Our target is a MoaD family protein from Halorhabdus: MDVSWKLFATLREAAGQAEVQVAVGTDGTVADALEELLEEYPTLETDALDGNELRAHISVVHNGVRIDEPLASDRELADGDELALLPPLSGG

We start from this minibinder of 87 residues: GLPTIDEIKNIISDQLGGNGVTKVEYDSDTDEFIVTAKDGSKIKLKVGVDDPDKPSYSLTITSPISDDSRETLEYLLKIITDEINNQ

Computed backbone of the complex, before any changes:
Amino acid sequence: MDVSWKLFATLREAAGQAEVQVAVGTDGTVADALEELLEEYPTLETDALDGNELRAHISVVHNGVRIDEPLASDRELADGDELALLPPLSGG
Amino acid sequence: GLPTIDEIKNIISDQLGGNGVTKVEYDSDTDEFIVTAKDGSKIKLKVGVDDPDKPSYSLTITSPISDDSRETLEYLLKIITDEINNQ
């Protein structure tokens, strides 16, 4: 199934695109989609990961719902779902 | 009924804390939330009420902000206002 990632600010610049489609297996989870995103766009790793973890204050939203522990999430996806990878907020 | 200002403050704090916000204050003179970002900068969110017959809250960015930060924050504000108004 195909799901879309919305990428913002420095994450959009690192990927070169504001929206990216990734393919996951039939029972794909948020964690699976995030791993596929990072595999297809390894330039995101510097801005999004600190070792094996998401960097502080990077967040994932699935269909308008914030996801706890996105790299370990077993939240199931449906075909055509929307995901967002959001960077830390700044005022300036 | 609509949530109280203190309840809205808590929703903003919980949702934006995931993206590095460290403090949320409310200025009753201006009806603005003052949000302190990770870098110490402040973002102002003006509170509005749309319709006295079907009241719902809106939050509008009133302080200077870059286009990238505005786009990110407006996405998050959609989530926040949906939570505020679905009570």

The site takes in the target's tail, P87 to G92, a nonpolar patch of F8, V61, A84 and L86, and polar neighbours including R12, H57 and R66. The binder's second helix lies across the patch, its first helix meets H57 and R66, and both reach the tail. All the structures and binding effects we discuss come from a model's predictions, with none measured at the bench.

We begin with A37L and K38L. The binder's A37 rests against the target's S90, and its K38 against H57. If these replacements are introduced, the predicted verdict for binding is essentially no change. L37 reaches target L89 as well as S90, and L38 still meets H57, but binder S41 and I43 no longer nestle against G91. Gains and losses may cancel. The starting design remains the incumbent, the best so far and the one we build on.

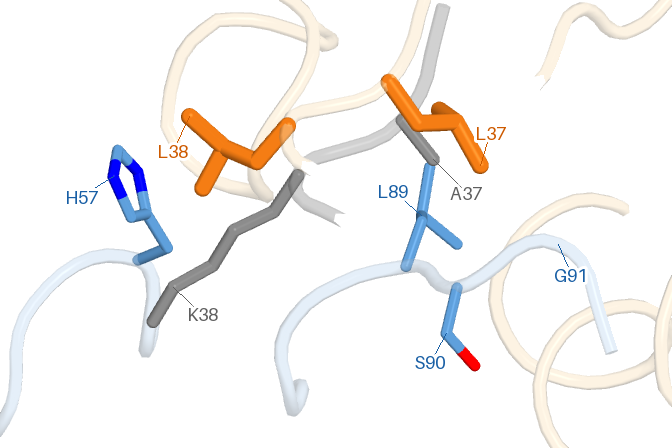
A37L and K38L, with old side chains in gray, new ones in orange, and target H57, L89, S90 and G91 in blue. Throughout, dashed lines are the polar contacts of just the one model drawn; the discussion ignores those that don't recur across predictions.

Next come L16V and L73M, one in each helix. L16 only grazes target L89, while L73 sits against it. Computed for this pair: weaker binding to the target. Both new side chains contact L89, but hydrogen bonds from binder Q15 and G17 to target R66 and H57 are lost. Reshaping the space around L89 may disturb the polar contacts nearby.

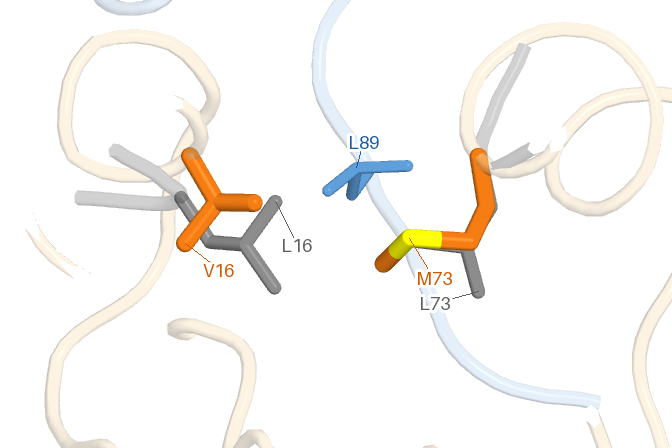
L73M and L16V beside target L89.

Now take V21P and Y75T. V21, in a loop, brushes target L89, and Y75, on the second helix, spans the nonpolar patch. The predicted binding call is a loss. Proline settles against L89, but threonine reaches only F8 and L86, giving up V61 and A84. The salt bridge from binder D68 to target R12 also goes. Poorer coverage of the patch is a plausible cause, though proline may contribute.

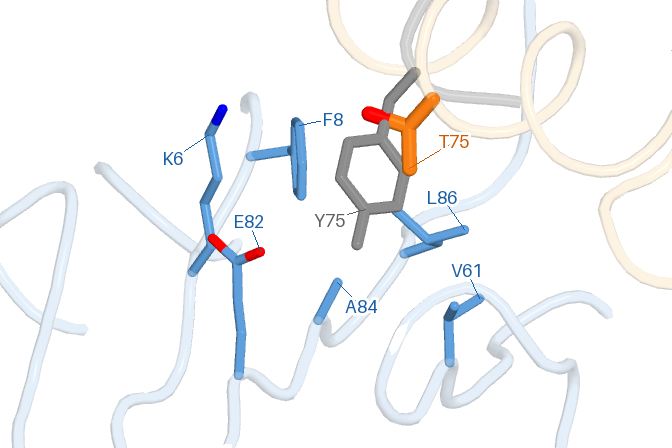
Y75T with target F8, V61, A84 and L86.

Consider A37K, D68S and T72V. A37 meets target S90, and T72 meets P87 and L89. D68 touches A9 and forms a salt bridge with R12, close to the like-charged E13. With these introduced, binding is expected to suffer. V72 keeps the threonine's partners and K37 shifts to L89, but S68 only skims A9, and binder S41 and I43 release G91. Losing the bridge and that hold on the tail probably outweighs any relief from repulsion.

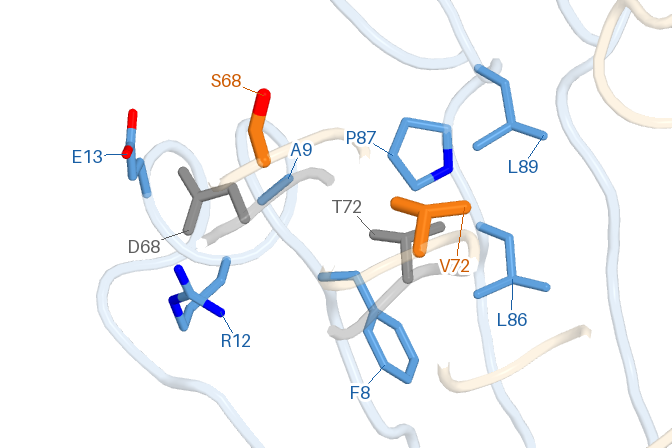
T72V and D68S with target A9, R12, E13, P87 and L89.

What about G18N and L73I? G18, in the first helix, lies at the fringe of target H57, I58, S59 and R66, while L73 contacts L89. Here the computation gives tighter binding. N18 leans on R66 and I73 keeps L89. Along the tail, binder D39 bonds to S90 in place of S69's side-chain partner there, I65 meets G91, and S66 pairs backbones with G92. A side chain against R66 and a better seated tail could both help. This variant becomes the incumbent.

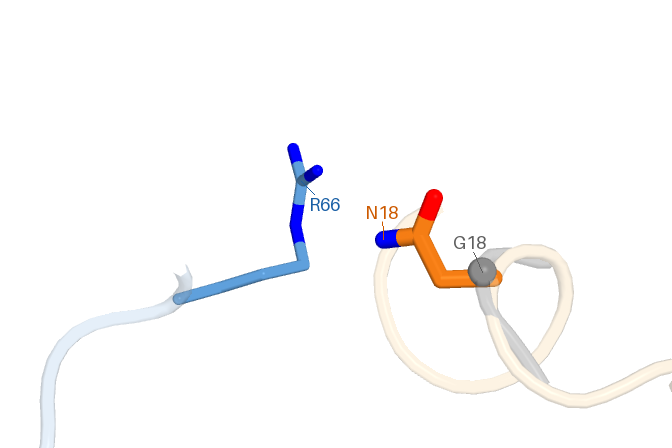
G18N beside target R66.

To it we add L16E, I65L and S69V. L16 now rests on target L89 and I65 on G91, while S69 hydrogen-bonds to the backbone of S90. The modelled call is a large loss. The binder adopts a different pose, with L65 against target K6 and neither E16 nor V69 in lasting contact. A charge beside L89 and the removal of a bonding hydroxyl likely spoil the seat for the tail.

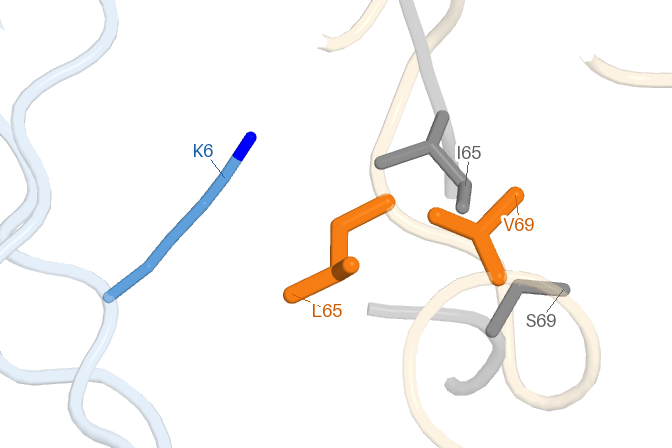
I65L and S69V with target K6, the old binder laid onto the new pose.

Another variant combines N18I, K38T and I65N, at positions touching target R66, H57 and G91 respectively. If these go in, the predicted verdict is improvement. I18 stays against R66. T38 moves to P88 and L89, hydrogen-bonding to the L89 backbone through both its own backbone and its side chain, and N65 bonds to the backbone of G91. Short polar residues seem suited to the tail's exposed peptide groups, although we cannot credit any one replacement. All three carry forward in the new incumbent.

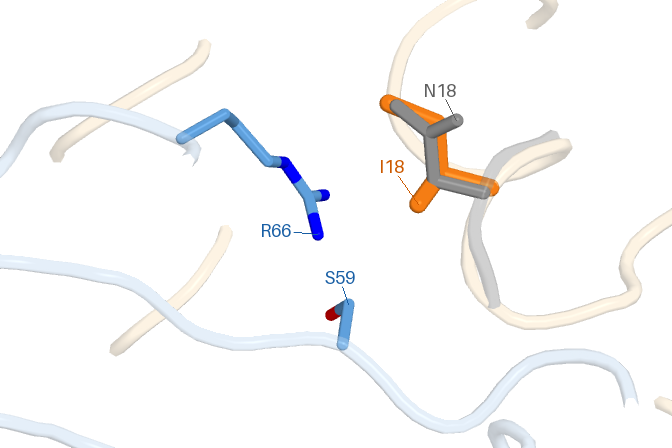
N18I with target S59 and R66.

On the second helix, take S69F and L76Y. S69 bonds to the backbone of target S90 and G92, and L76 lies against L86. Computed for these: much weaker binding. F69 presses against L89, S90 and G91, and Y76 spreads to R66 and L89, but the serine's hydrogen bonds vanish, as do those from binder T38 to L89. The rings probably crowd the tail out of position.

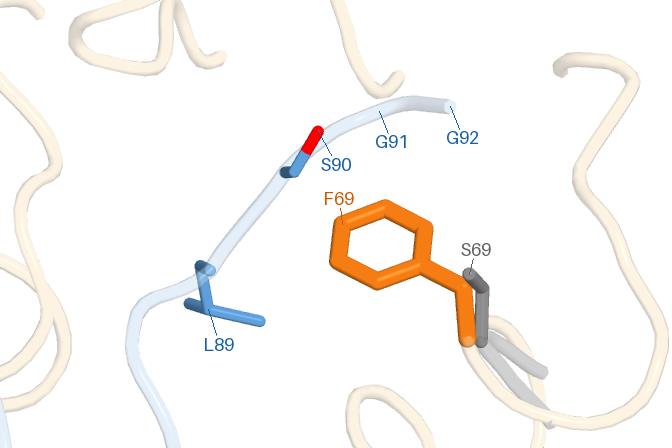
S69F with target L89 through G92.

Now I43G and Y75F. I43, on the third strand, supports target L89 and G91, and Y75 covers the nonpolar patch. The predicted call goes against this variant. F75 retains the tyrosine's partners, whereas G43 has no stable contact and binder T38 loses its backbone pairing with L89. That points toward lost support for the tail, though the missing tyrosine hydroxyl is not tested separately.

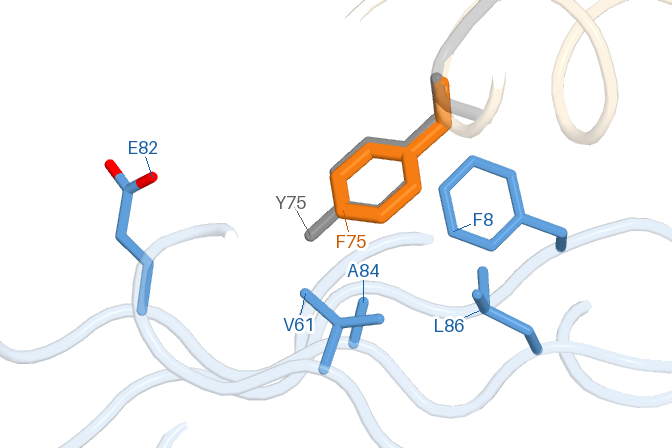
Y75F with target F8, V61, E82, A84 and L86.

We turn to I18V and A37H, where I18 touches target R66 and A37 touches S90. Introduce them, and the modelled verdict is severe impairment. V18 keeps R66 and adds a backbone hydrogen bond to H57. H37 shifts to L89, and binder T38 loses its hydrogen bonds there. The histidine may be displacing its neighbour, but the earlier variant with L37 holds level, so size alone is an incomplete explanation.

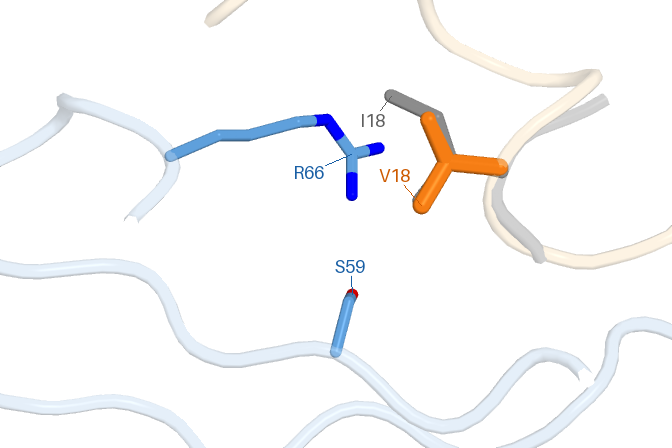
I18V with target S59 and R66.

Next are V21T, A37I and Y75D, whose old side chains meet target L89, S90 and the nonpolar patch respectively. The computation gives far weaker binding. No reliable arrangement of the complex emerges, so we cannot describe new contacts. Burying a short, charged aspartate on that patch should be costly, which is a chemical guess, and the other replacements may matter too.

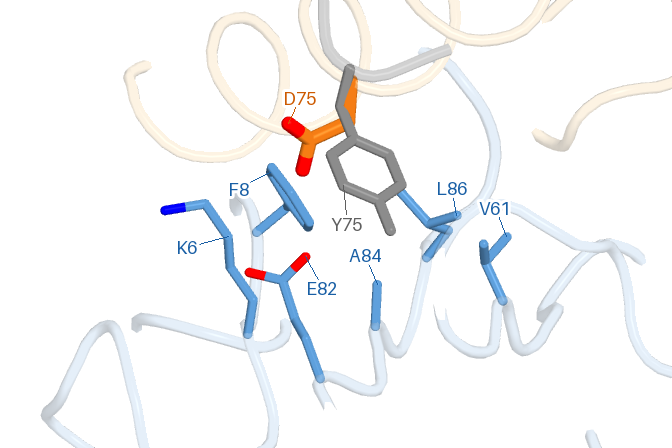
Y75D with target F8, V61, A84 and L86, the variant laid onto the earlier design's pose.

Then S66D and Y75E. S66 only skirts target G91 and G92, while Y75 again starts on the patch. The binding call, as predicted, is a loss. D66 remains peripheral. E75 forms a salt bridge with target K6 and keeps F8 and L86, but leaves V61 and A84, and binder D39 loses its bond to G91. The new charge pair apparently fails to repay what is given up.

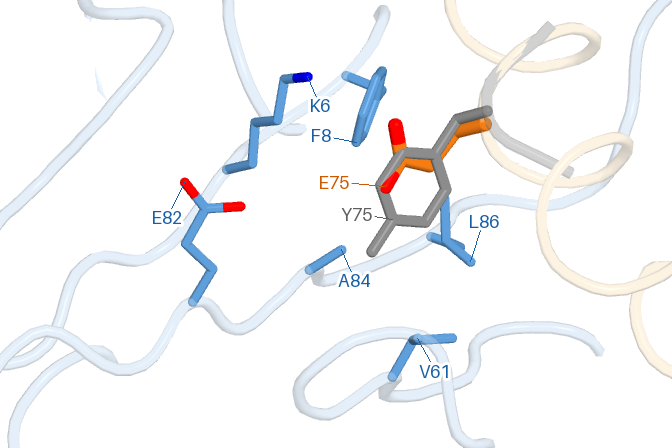
Y75E with target K6, F8, V61, A84 and L86.

Consider G20M and T72Q. The backbone of G20 hydrogen-bonds to target H57, and T72 touches F8 and L89. With both in place, binding is expected to fall sharply. M20 reaches L86 and L89, and Q72 adds a bond to the P87 backbone. However, the G20 bond is gone, and binder Q15 and I18 loosen their hold on R66. Glycine may permit a turn that positions the first helix.

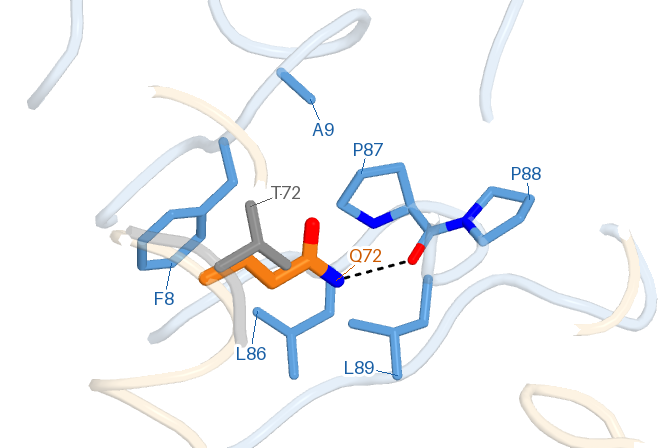
T72Q with target F8, P87 and L89.

Now D39S, I73L and I79V. D39, in a loop, hydrogen-bonds to target S90 and the backbone of G91 and G92. I73 meets L89, and I79 meets V61. Computed for the trio: much weaker binding. S39 bonds only to S90, L73 keeps L89, and V79 scarcely reaches V61. Binder I43 also lets go of the tail. The shorter side chains at 39 and 79 plausibly fall short of their partners.

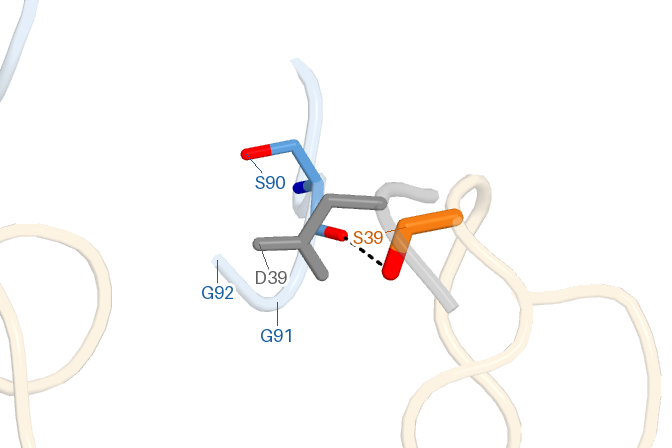
D39S with target S90, G91 and G92.

Take D39T, N65L and D68G. D39 and N65 both bond to the target's tail, and D68 pairs with its R12. The modelled call is a loss. T39 merely brushes G91, L65 touches it without a hydrogen bond, and G68 cannot form the salt bridge. Binder S66 picks up bonds to G92, but these seem too little to replace the polar contacts removed.

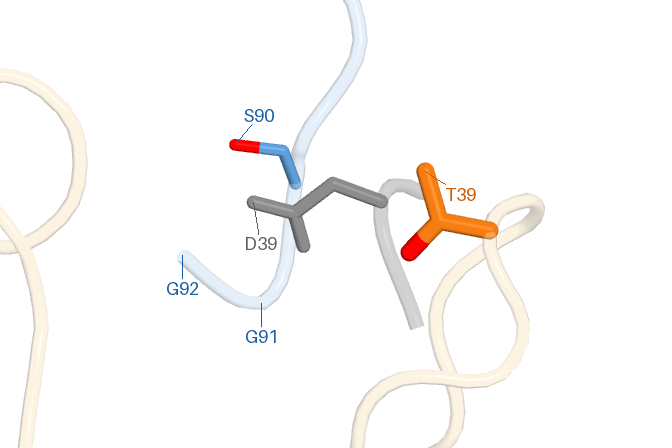
D39T with target S90, G91 and G92.

What of I18L and D39L? I18 lies along target R66, and D39 holds S90 through G92. If the leucines are introduced, the predicted verdict is strong impairment. L18 retains R66 and gains a backbone bond to H57. L39 touches S90 and G92 and pairs backbones with S90, yet its side chain cannot hydrogen-bond, and binder I43 loses the tail. Nonpolar contact looks like a poor substitute for aspartate here.

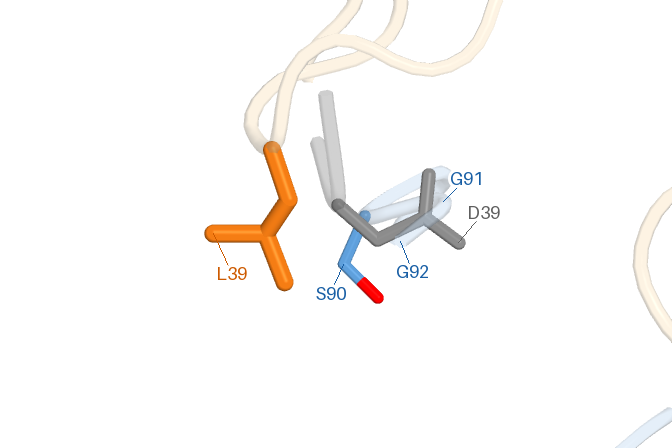
D39L with target S90, G91 and G92.

We move to L16I and N65A. L16 contacts target L89, and N65 bonds to the backbone of G91. The computed result is far weaker binding. I16 still meets L89, but A65 hardly reaches G91, and binder V21, A37 and T38 each lose a tail contact. The missing amide, or isoleucine's branching near the helix backbone, may shift the tail's seating.

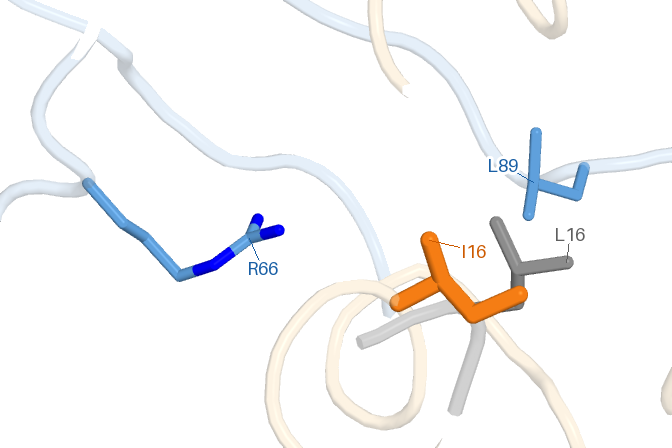
L16I with target R66 and L89.

Now Q15L, N65I and E71V. Q15 hydrogen-bonds to target R66 and N65 to G91, while E71 touches F8 and forms a salt bridge with R12. The predicted call is a loss. L15 only grazes R66, and binder N19 loses its bond there too. I65 and V71 stay against G91 and F8 without the polar links. Each replacement removes a polar interaction, so the cost may be shared.

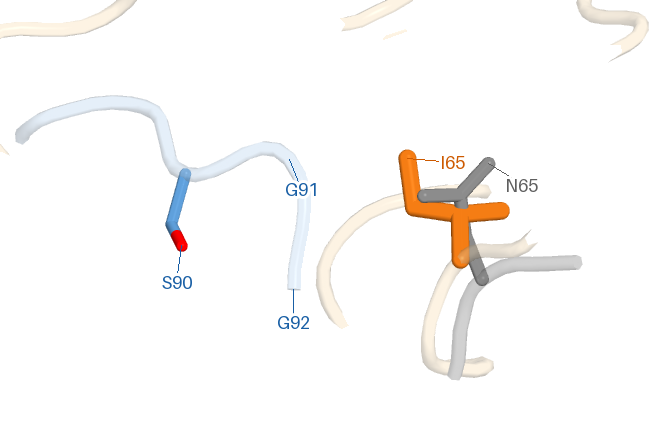
N65I with target S90, G91 and G92.

Consider A37E, S66Q and D68H. A37 rests on target S90, S66 skirts G91 and G92, and D68 pairs with R12. With these introduced, the expected verdict is a large impairment. E37 bonds to the S90 backbone, but Q66 finds no lasting partner, and H68 only skims A9 and G91. Binder T38 also loses its bonds to L89. The lost salt bridge and disturbed tail are both likely contributors.

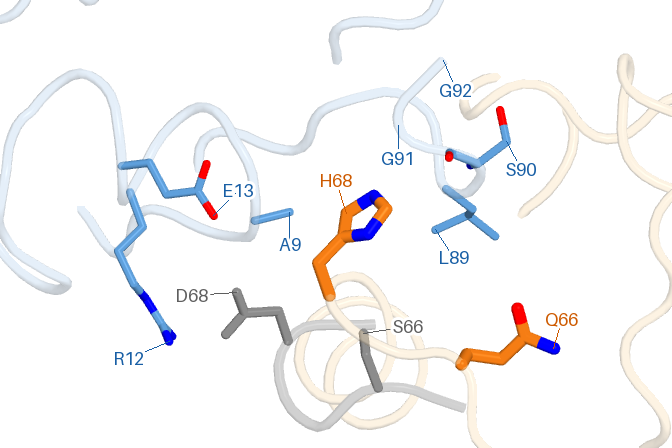
D68H and S66Q with target A9, R12, E13 and L89 through G92.

The best design overall therefore carries G18I, K38T, I65N and L73I. It is predicted to bind far better than the start, with a confidently modelled interface. Its sequence is: GLPTIDEIKNIISDQLGINGVTKVEYDSDTDEFIVTATDGSKIKLKVGVDDPDKPSYSLTITSPNSDDSRETIEYLLKIITDEINNQ

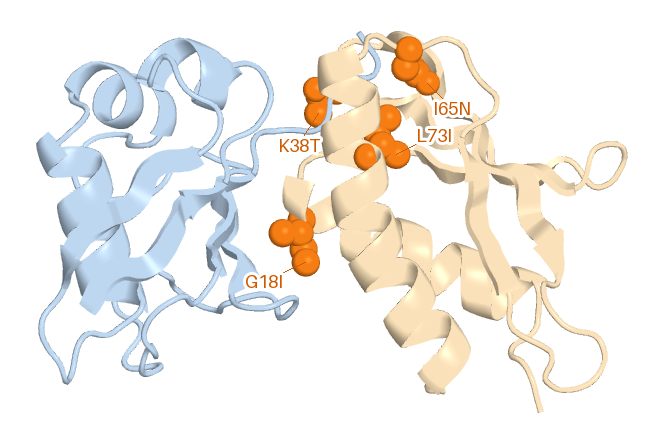
The whole final complex, with the target pale blue, the binder pale orange, and side chains that differ from the start as orange spheres.

So what does this target want? Because the replacements come in groups, advice on single positions is an inference. Along the target's tail, the predictions favor short polar side chains that hydrogen-bond to its backbone: binder N19, T38, D39, S41, N65 and S69. Around target L89 they favor nonpolar support from binder L16, V21, I43 and I73, with a small A37 beside S90.

On the nonpolar patch, they favor the binder's aromatic Y75, flanked by T72, L76 and I79. At the edges, they favor acidic D68 and E71 facing target R12, polar Q15 and nonpolar I18 against R66, and G20 beside H57. They disfavor a small or charged residue at 75, rings crowding the tail, and trading a hydrogen bond to the tail or a salt bridge to R12 for nonpolar contact alone.